# Editing a nanobody against ribonuclease VapC

The target was ribonuclease VapC: MAFVLDCSVALAWVLPDEGNAYADGLLDRLVAEGAVVPPVWPLEVGNVLLTALRQRRIRQTELEPIIERLERLPIEIDIGATDHALAAVLVLAGQHGLTTYDASYLDLAQRRKLPLATLDKKLRAACLAAKVEVL

The starting nanobody, numbered sequentially along its chain, was: QVQLQESGGGLVQAGGSLRLSCAASGRTDIIHAVAWFRQTPGKEREFVAAINLYSGRLLYADSVKGRLTISRGNAKNTVSLQMNVLKPDDTAVYYCAALVREPGWVDLYWGQGTQVTVSS

Folding the sequences together gives this model.
């Protein structure tokens, strides 16, 4: 059974200053079961990597290798996110005090009936309130 | 960099056994876990089994529990998949994969695959 992978967890795997035991503890599960992400995930990852570059946490030469490593991991983009996605995501964002990016992860976990892995405290609290298993 | 080479595939009759081996070379010191996957034409790769080389934790897909055993091989830097009571449905190309882990660097390397064919 796959799990929904929040951007924050993936970043812990590829940014030197964000490594942690929570993210490391998910690696066996990632390999065995794979992960699913909403279509916004690549843009969100891109934004964080760009910010890390501007903050000099990484160098320009590290950017492409980081992207290549992420692409080798068994992470699937949920292309089934569809027609009324804005409305559904907006409702969840309002209900739980989330950004629409964070709410898209919660929405995916609810639709696919999958657990969600995240380091974000607000998203974890939203999972508990919405009866979504948080890893 | 890590390179992986599978061996031990072949043709076997249903009910038979095979032992696959995955030999790692290069930066083997950073390999955190080794997994086996399999793939039939027209389908996505399917997880089979994994071993965490630090904890010794073993993971198996439900479809293979009790028939397949992953373990460290006798040779250095090898991992084995013992396959017993083979079924025609086990016919596939079997790939090993190595999950490598350093601080701030996770990556997954793949072998070239070895064919397993189970005839009725």
């Amino acid at each position: 059974m796959a799990f929904v992978l929040d951007c924050s967890v993936a970043l812990a795997w590829v940014l030197p200053d964000e490594g942690n035991a929570y993210a490391d503890g998910l690696l066996d599960r990632l390999v065995a079961e794979g992960a699913v992400v909403p279509p916004v995930w690549p843009l969100e990852v891109g934004n964080v990597l760009l910010t890390a570059l501007r903050q000099r946490r990484i160098r320009q030469t590290e950017l492409e290798p980081i992207i290549e490593r992420l692409e080798r991991l068994p992470i699937e983009i949920d292309i089934g996110a569809t027609d009324h996605a804005l409305a559904a995501v907006l409702v969840l964002a309002g209900q739980h005090g989330l950004t629409t990016y964070d709410a898209s992860y919660l929405d995916l976990a609810q639709r696919r009936k999958l657990p969600l892995a995240t380091l974000d405290k607000k998203l974890r609290a939203a999972c508990l309130a919405a009866k979504v298993e948080v890893l | 960099q890590v390179q992986l080479q599978e061996s031990g595939g072949g043709l076997v009759q249903a009910g038979g056994s095979l032992r696959l081996s995955c030999a790692a070379s290069g930066r083997t010191d950073i390999i955190h876990a080794v997994a086996w996957f399999r793939q039939t034409p027209g389908k996505e790769r399917e997880f089979v089994a994994a071993i965490n080389l630090y904890s010794g934790r073993l993971l198996y897909a439900d479809s293979v529990k009790g028939r397949l055993t992953i373990s460290r091989g006798n040779a250095k830097n090898t991992v084995s998949l013992q396959m017993n009571v083979l079924k025609p449905d086990d016919t596939a190309v079997y790939y090993c994969a190595a999950l490598v882990r350093e601080p701030g660097w996770v990556d997954l390397y793949w072998g070239q695959g070895t064919q397993v064919t189970v005839s009725s």

All structures and binding effects described here were predicted by computation, and none was measured in an experiment.

## CDR3 and the target surface beneath it

Round 1 made the CDR3 edit p.Asp107Gln, and computed binding went down sharply. The binder's Asp107 had rested against target Arg69 and formed a salt bridge with target Arg72. With glutamine there, no reliable bound arrangement emerged. A neutral amide is probably a poor substitute for a negative charge beside two arginines. The starting design remained the incumbent, the design on which the next edit was made.

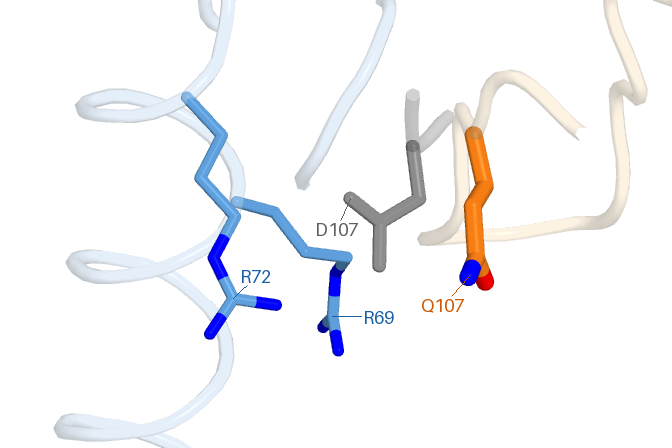
The edit p.Asp107Gln beside target Arg69 and Arg72, with the old side chain in gray, the new one in orange and target residues in blue. Dashes in these pictures mark polar contacts in a single prediction; a bond that most other predictions lack is treated as absent in the text.

In round 2, p.Gly104Asn ranked worse than the incumbent and was dropped. Gly104, also in CDR3, had only grazed target Trp13, Val14, Leu15, Pro16 and Arg69, whereas asparagine settled against Pro16. That firmer contact brought no benefit, perhaps because the loop depends on glycine's small size or backbone freedom.

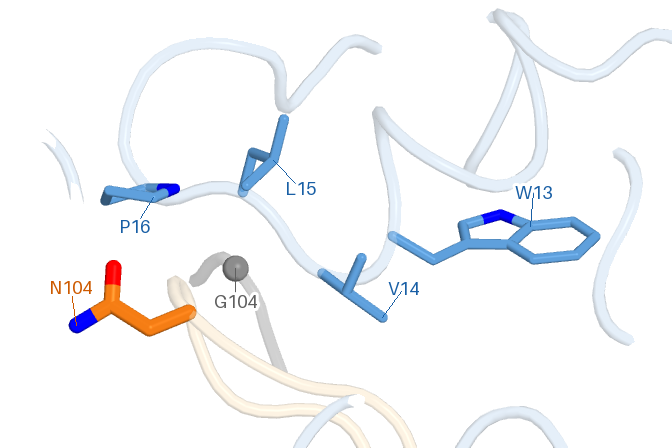
The edit p.Gly104Asn with target Trp13, Val14, Leu15 and Pro16.

Round 3 tried p.Leu108Asp, which gave a far poorer predicted binder. This CDR3 leucine had lightly brushed target Val31, Arg72, Leu73 and Pro74, and the aspartate variant could not be placed on the target with confidence. Despite the arginine, that patch is mostly nonpolar, so pulling a carboxylate out of water there may have been too costly.

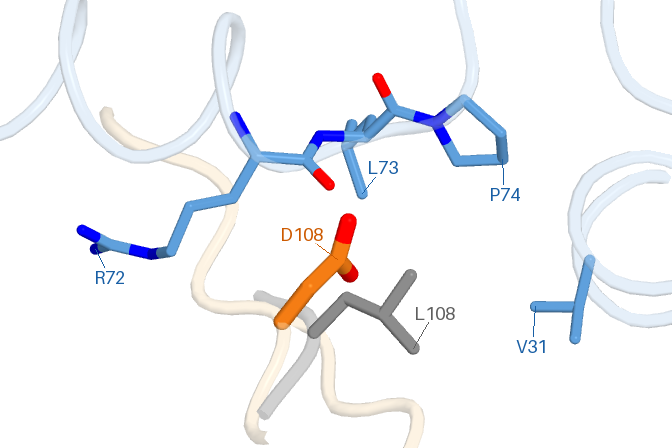
The p.Leu108Asp variant laid onto the earlier design's pose, with target Val31, Arg72, Leu73 and Pro74.

With p.Leu99Phe/p.Arg101Lys in round 4, computed binding fell steeply. In the incumbent's CDR3, Leu99 lay against target Leu27 and Val31, while Arg101 touched Leu27 and formed a salt bridge with target Asp24. The variant's position on the target was uncertain. Phenylalanine may have crowded the helix, or lysine may have lacked arginine's broad hydrogen-bonding reach, but the two effects could not be separated.

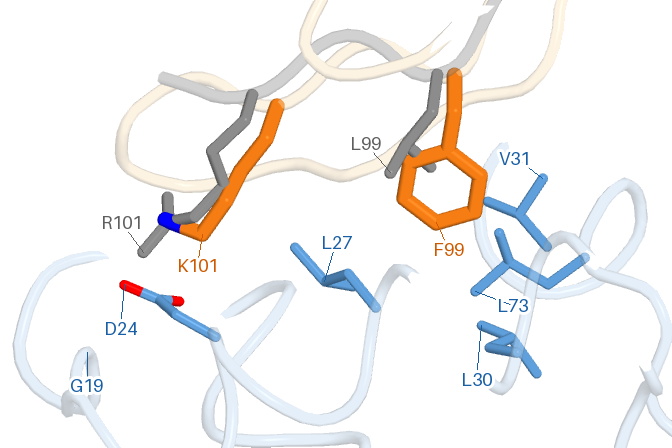
The edits p.Leu99Phe/p.Arg101Lys among target residues including Asp24, Leu27 and Val31.

Round 5 paired p.Val106Trp/p.Asp107Tyr and ranked far worse. The binder's Val106 had nestled against target Trp13, with Asp107 next to target Arg69 and Arg72. Two large rings in their place left no convincing complex. Added bulk, the missing negative charge or both could have been responsible.

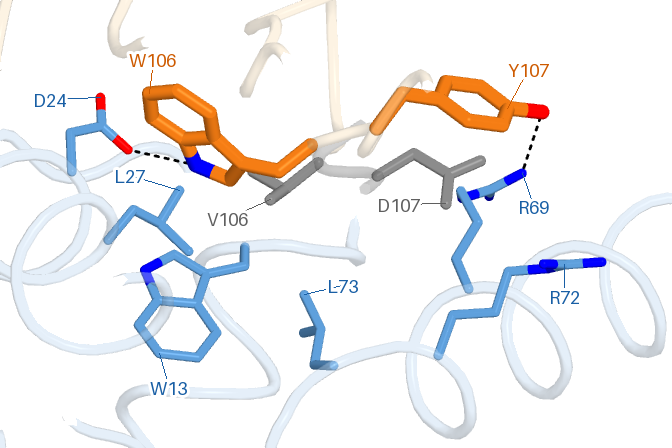
The edits p.Val106Trp/p.Asp107Tyr near target Trp13, Arg69, Arg72 and Leu73.

On its own, p.Val106Arg made a much poorer predicted binder in round 6. Valine's contact with target Trp13 gave way to a model too uncertain to interpret. A long, charged side chain presumably fitted badly where a compact, oily one had sat. The starting sequence was still the incumbent.

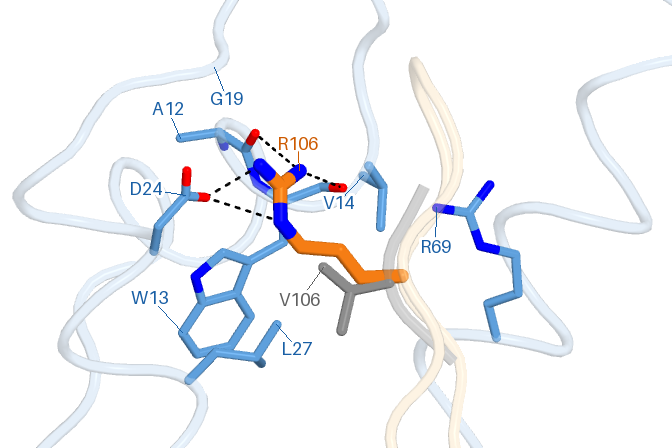
The edit p.Val106Arg with target residues including Trp13, Asp24, Leu27 and Arg69.

Round 7 introduced p.Trp105Tyr, and computed binding went up. Both CDR3 residues leaned on target Arg69 and made a backbone-to-backbone hydrogen bond with target Trp13. Either ring offers the flat face that arginine often stacks against, so the contacts did not explain tyrosine's advantage. The Tyr105 design became the incumbent.

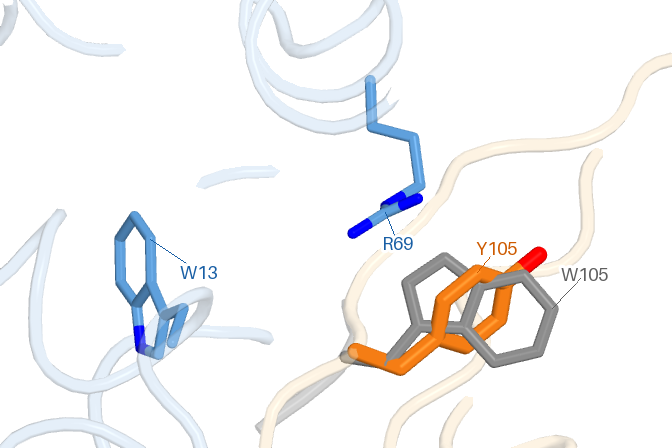
The edit p.Trp105Tyr with target Trp13 and Arg69.

The round 8 edit, p.Asp107Glu, ranked far below that incumbent. Glutamate kept the salt bridge to target Arg72 but no longer rested on target Arg69, and the binder's Val106 lost its backbone hydrogen bond to Arg69. New CDR1 contacts, from His32 to target Asp24 and Leu27 and from Ala33 to target Asp28, did not compensate. Charge alone was evidently insufficient, and the extra methylene may have shifted how the nanobody sat.

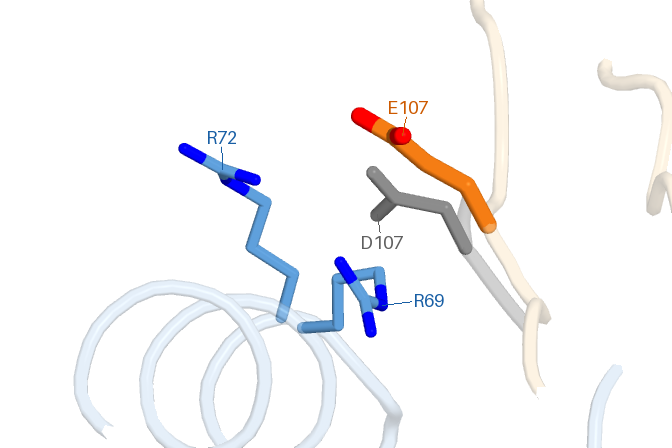
The edit p.Asp107Glu beside target Arg69 and Arg72.

## CDR1, behind the contact surface

In round 9, p.Val34Thr produced a better predicted binder. Neither residue held a lasting contact with the target, so the interface offered no direct explanation. Threonine has nearly the shape of valine but adds a hydroxyl, which might have altered how the neighboring loops were supported. Thr34 was carried forward with Tyr105.

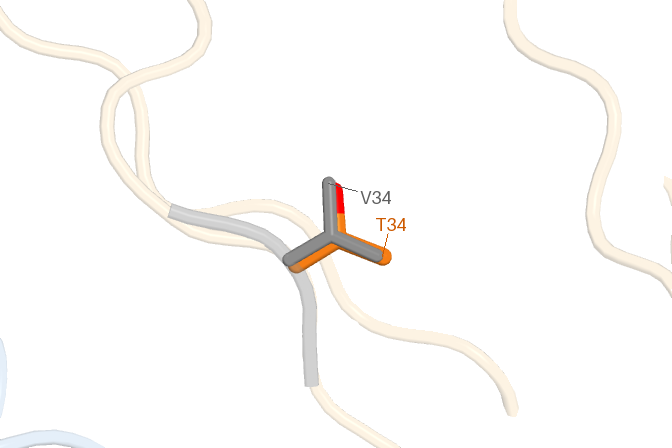
The edit p.Val34Thr, with no target residue close enough to be drawn.

## CDR3 around positions 104 and 105

Computed binding dropped a long way with p.Leu99Met/p.Gly104Phe in round 10. Leu99 had covered target Leu27 and Val31, and Gly104 had skimmed the target stretch from Trp13 to Pro16. The variant found no dependable placement. A ring replacing glycine could have obstructed that close approach, though the more flexible methionine may also have contributed.

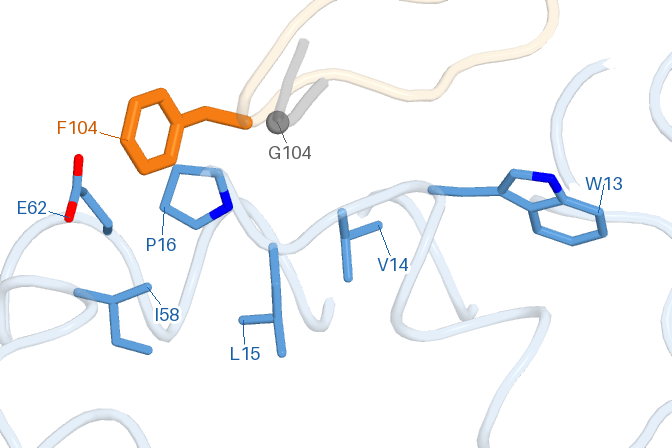
The p.Gly104Phe edit with target Trp13 through Pro16, Ile58 and Glu62.

Round 11 restored tryptophan through p.Tyr105Trp, now alongside Thr34, and the design ranked far worse. Position 105 kept its contacts with target Trp13 and Arg69. The binder's Arg101, however, lost its hydrogen bonds to the backbone of target Ala12 and Trp13, along with its packing against Trp13. Arg101 gained contact with target Asp24, and Val106 with target Leu27. This suggested that the side chain at 105 influenced how the rest of CDR3 was seated.

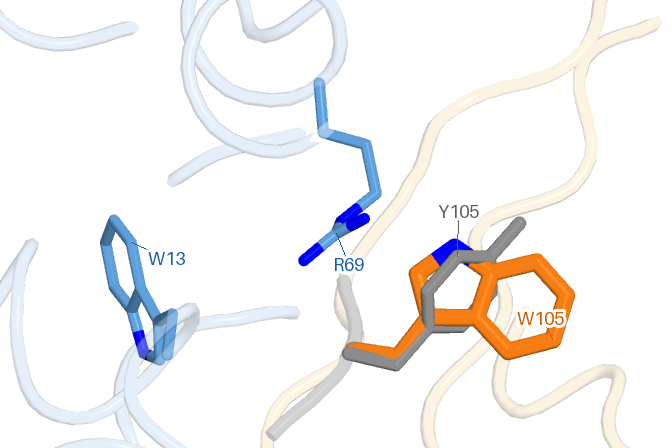
The edit p.Tyr105Trp with target Trp13 and Arg69.

Next came p.Tyr105Gln in round 12, a far poorer predicted binder. Glutamine preserved the backbone bond to target Trp13 and the contact with target Arg69, and the binder's Leu108 now pressed against target Pro74. Yet the hydrogen bonds from Arg101 to target Ala12 and from the Val106 backbone to Arg69 disappeared. Of the three residues tried, tyrosine seemed to support the surrounding network best, and it stayed.

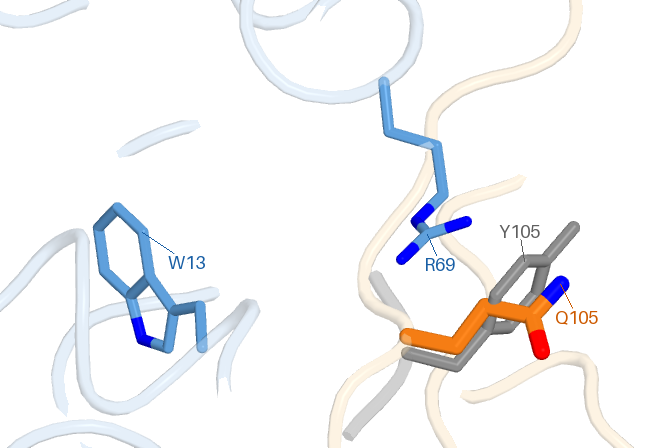
The edit p.Tyr105Gln with target Trp13 and Arg69.

## CDR1 and CDR2 along the target helix

Round 13 combined p.Ala35Gly/p.Arg57Asn, and computed binding went down. Ala35 in CDR1 had made glancing contact with target Val31. Arg57 in CDR2, salt-bridged to target Asp28 in the starting design, only brushed it in this incumbent. Neither replacement kept a steady contact. Losing a positive charge near Asp28 or loosening the backbone with glycine could each have mattered, and both edits were discarded.

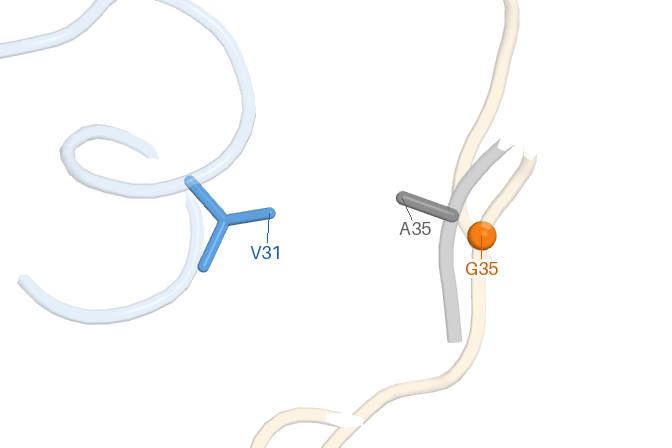
The p.Ala35Gly edit beside target Val31.

## CDR3 near target Trp13, and the edge of CDR2

In round 14, p.Gly104Arg ranked far worse. Where glycine had passed close to target Trp13 through Pro16, arginine yielded no trustworthy complex. Every variant with a side chain at 104 had fared worse, consistent with a tight space or a turn that needs glycine.

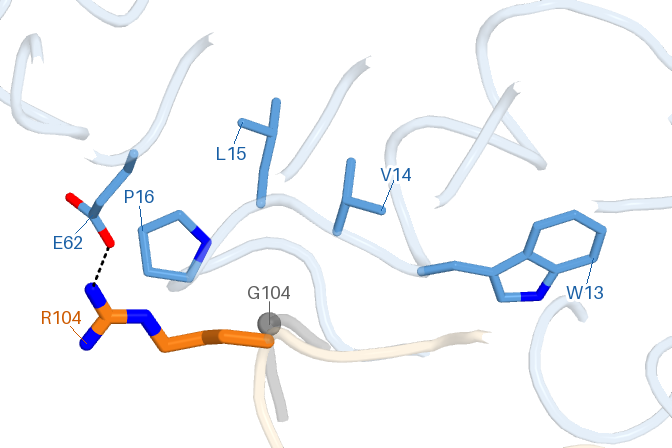
The edit p.Gly104Arg with target Trp13 through Pro16 and Glu62.

Round 15 made p.Tyr54Arg/p.Val106Ile, and computed binding rose. Position 54 in CDR2 had no persistent target contact before or after. Like valine, Ile106 lay against target Trp13 and Leu73, although its backbone no longer bonded to target Arg69. Meanwhile, the binder's Arg57 regained its salt bridge with target Asp28. Isoleucine may have filled the nonpolar patch more fully, or Arg54 may have drawn CDR2 toward the acidic helix, but neither edit was tested alone. Both were kept.

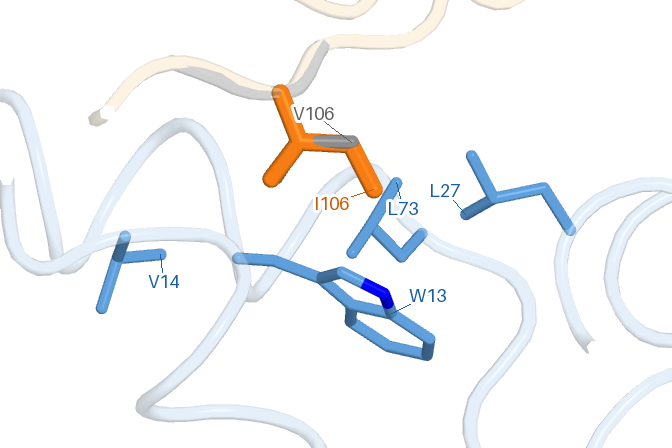
The p.Val106Ile edit with target Trp13, Val14, Leu27 and Leu73.

## The whole interface

The best design overall carried p.Val34Thr/p.Tyr54Arg/p.Trp105Tyr/p.Val106Ile. It ranked far better than the start, and its interface was predicted with confidence.

Its sequence was: QVQLQESGGGLVQAGGSLRLSCAASGRTDIIHATAWFRQTPGKEREFVAAINLRSGRLLYADSVKGRLTISRGNAKNTVSLQMNVLKPDDTAVYYCAALVREPGYIDLYWGQGTQVTVSS

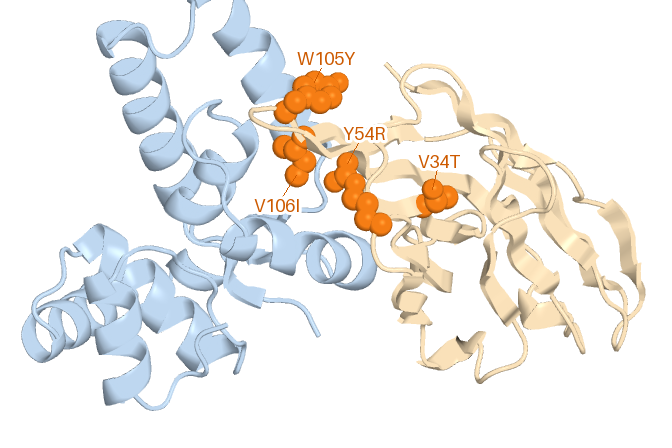
The whole final complex, with the target in pale blue, the binder in pale orange and side chains that differ from the start as orange spheres.

## What VapC wanted from a binder

The predictions favored a closely fitted CDR3. Leu99 supplied an aliphatic surface for target Leu27 and Val31, while Arg101 linked target Asp24 with the backbone of Ala12 and Trp13, though those two positions were only ever edited in pairs. Further along, the preferred pattern was glycine at 104, tyrosine at 105 against target Arg69, a branched hydrophobic residue at 106 against target Trp13 and Leu73, the short acid aspartate at 107 for target Arg72, and leucine at 108.

Outside CDR3, the binder's His32, Asn52 and Arg57 gave target Asp28 polar partners, with Leu59 alongside, and framework Phe37 and Phe47 covered target Val31 and Ala32. Threonine was favored at 34 without any steady target contact.

The predictions argued against a side chain at 104, tryptophan or glutamine at 105, arginine at 106, a longer or neutral residue at 107, and aspartate at 108. They favored modest changes in shape at the interface that preserved the charge pairs and the hydrogen bonds of Arg101.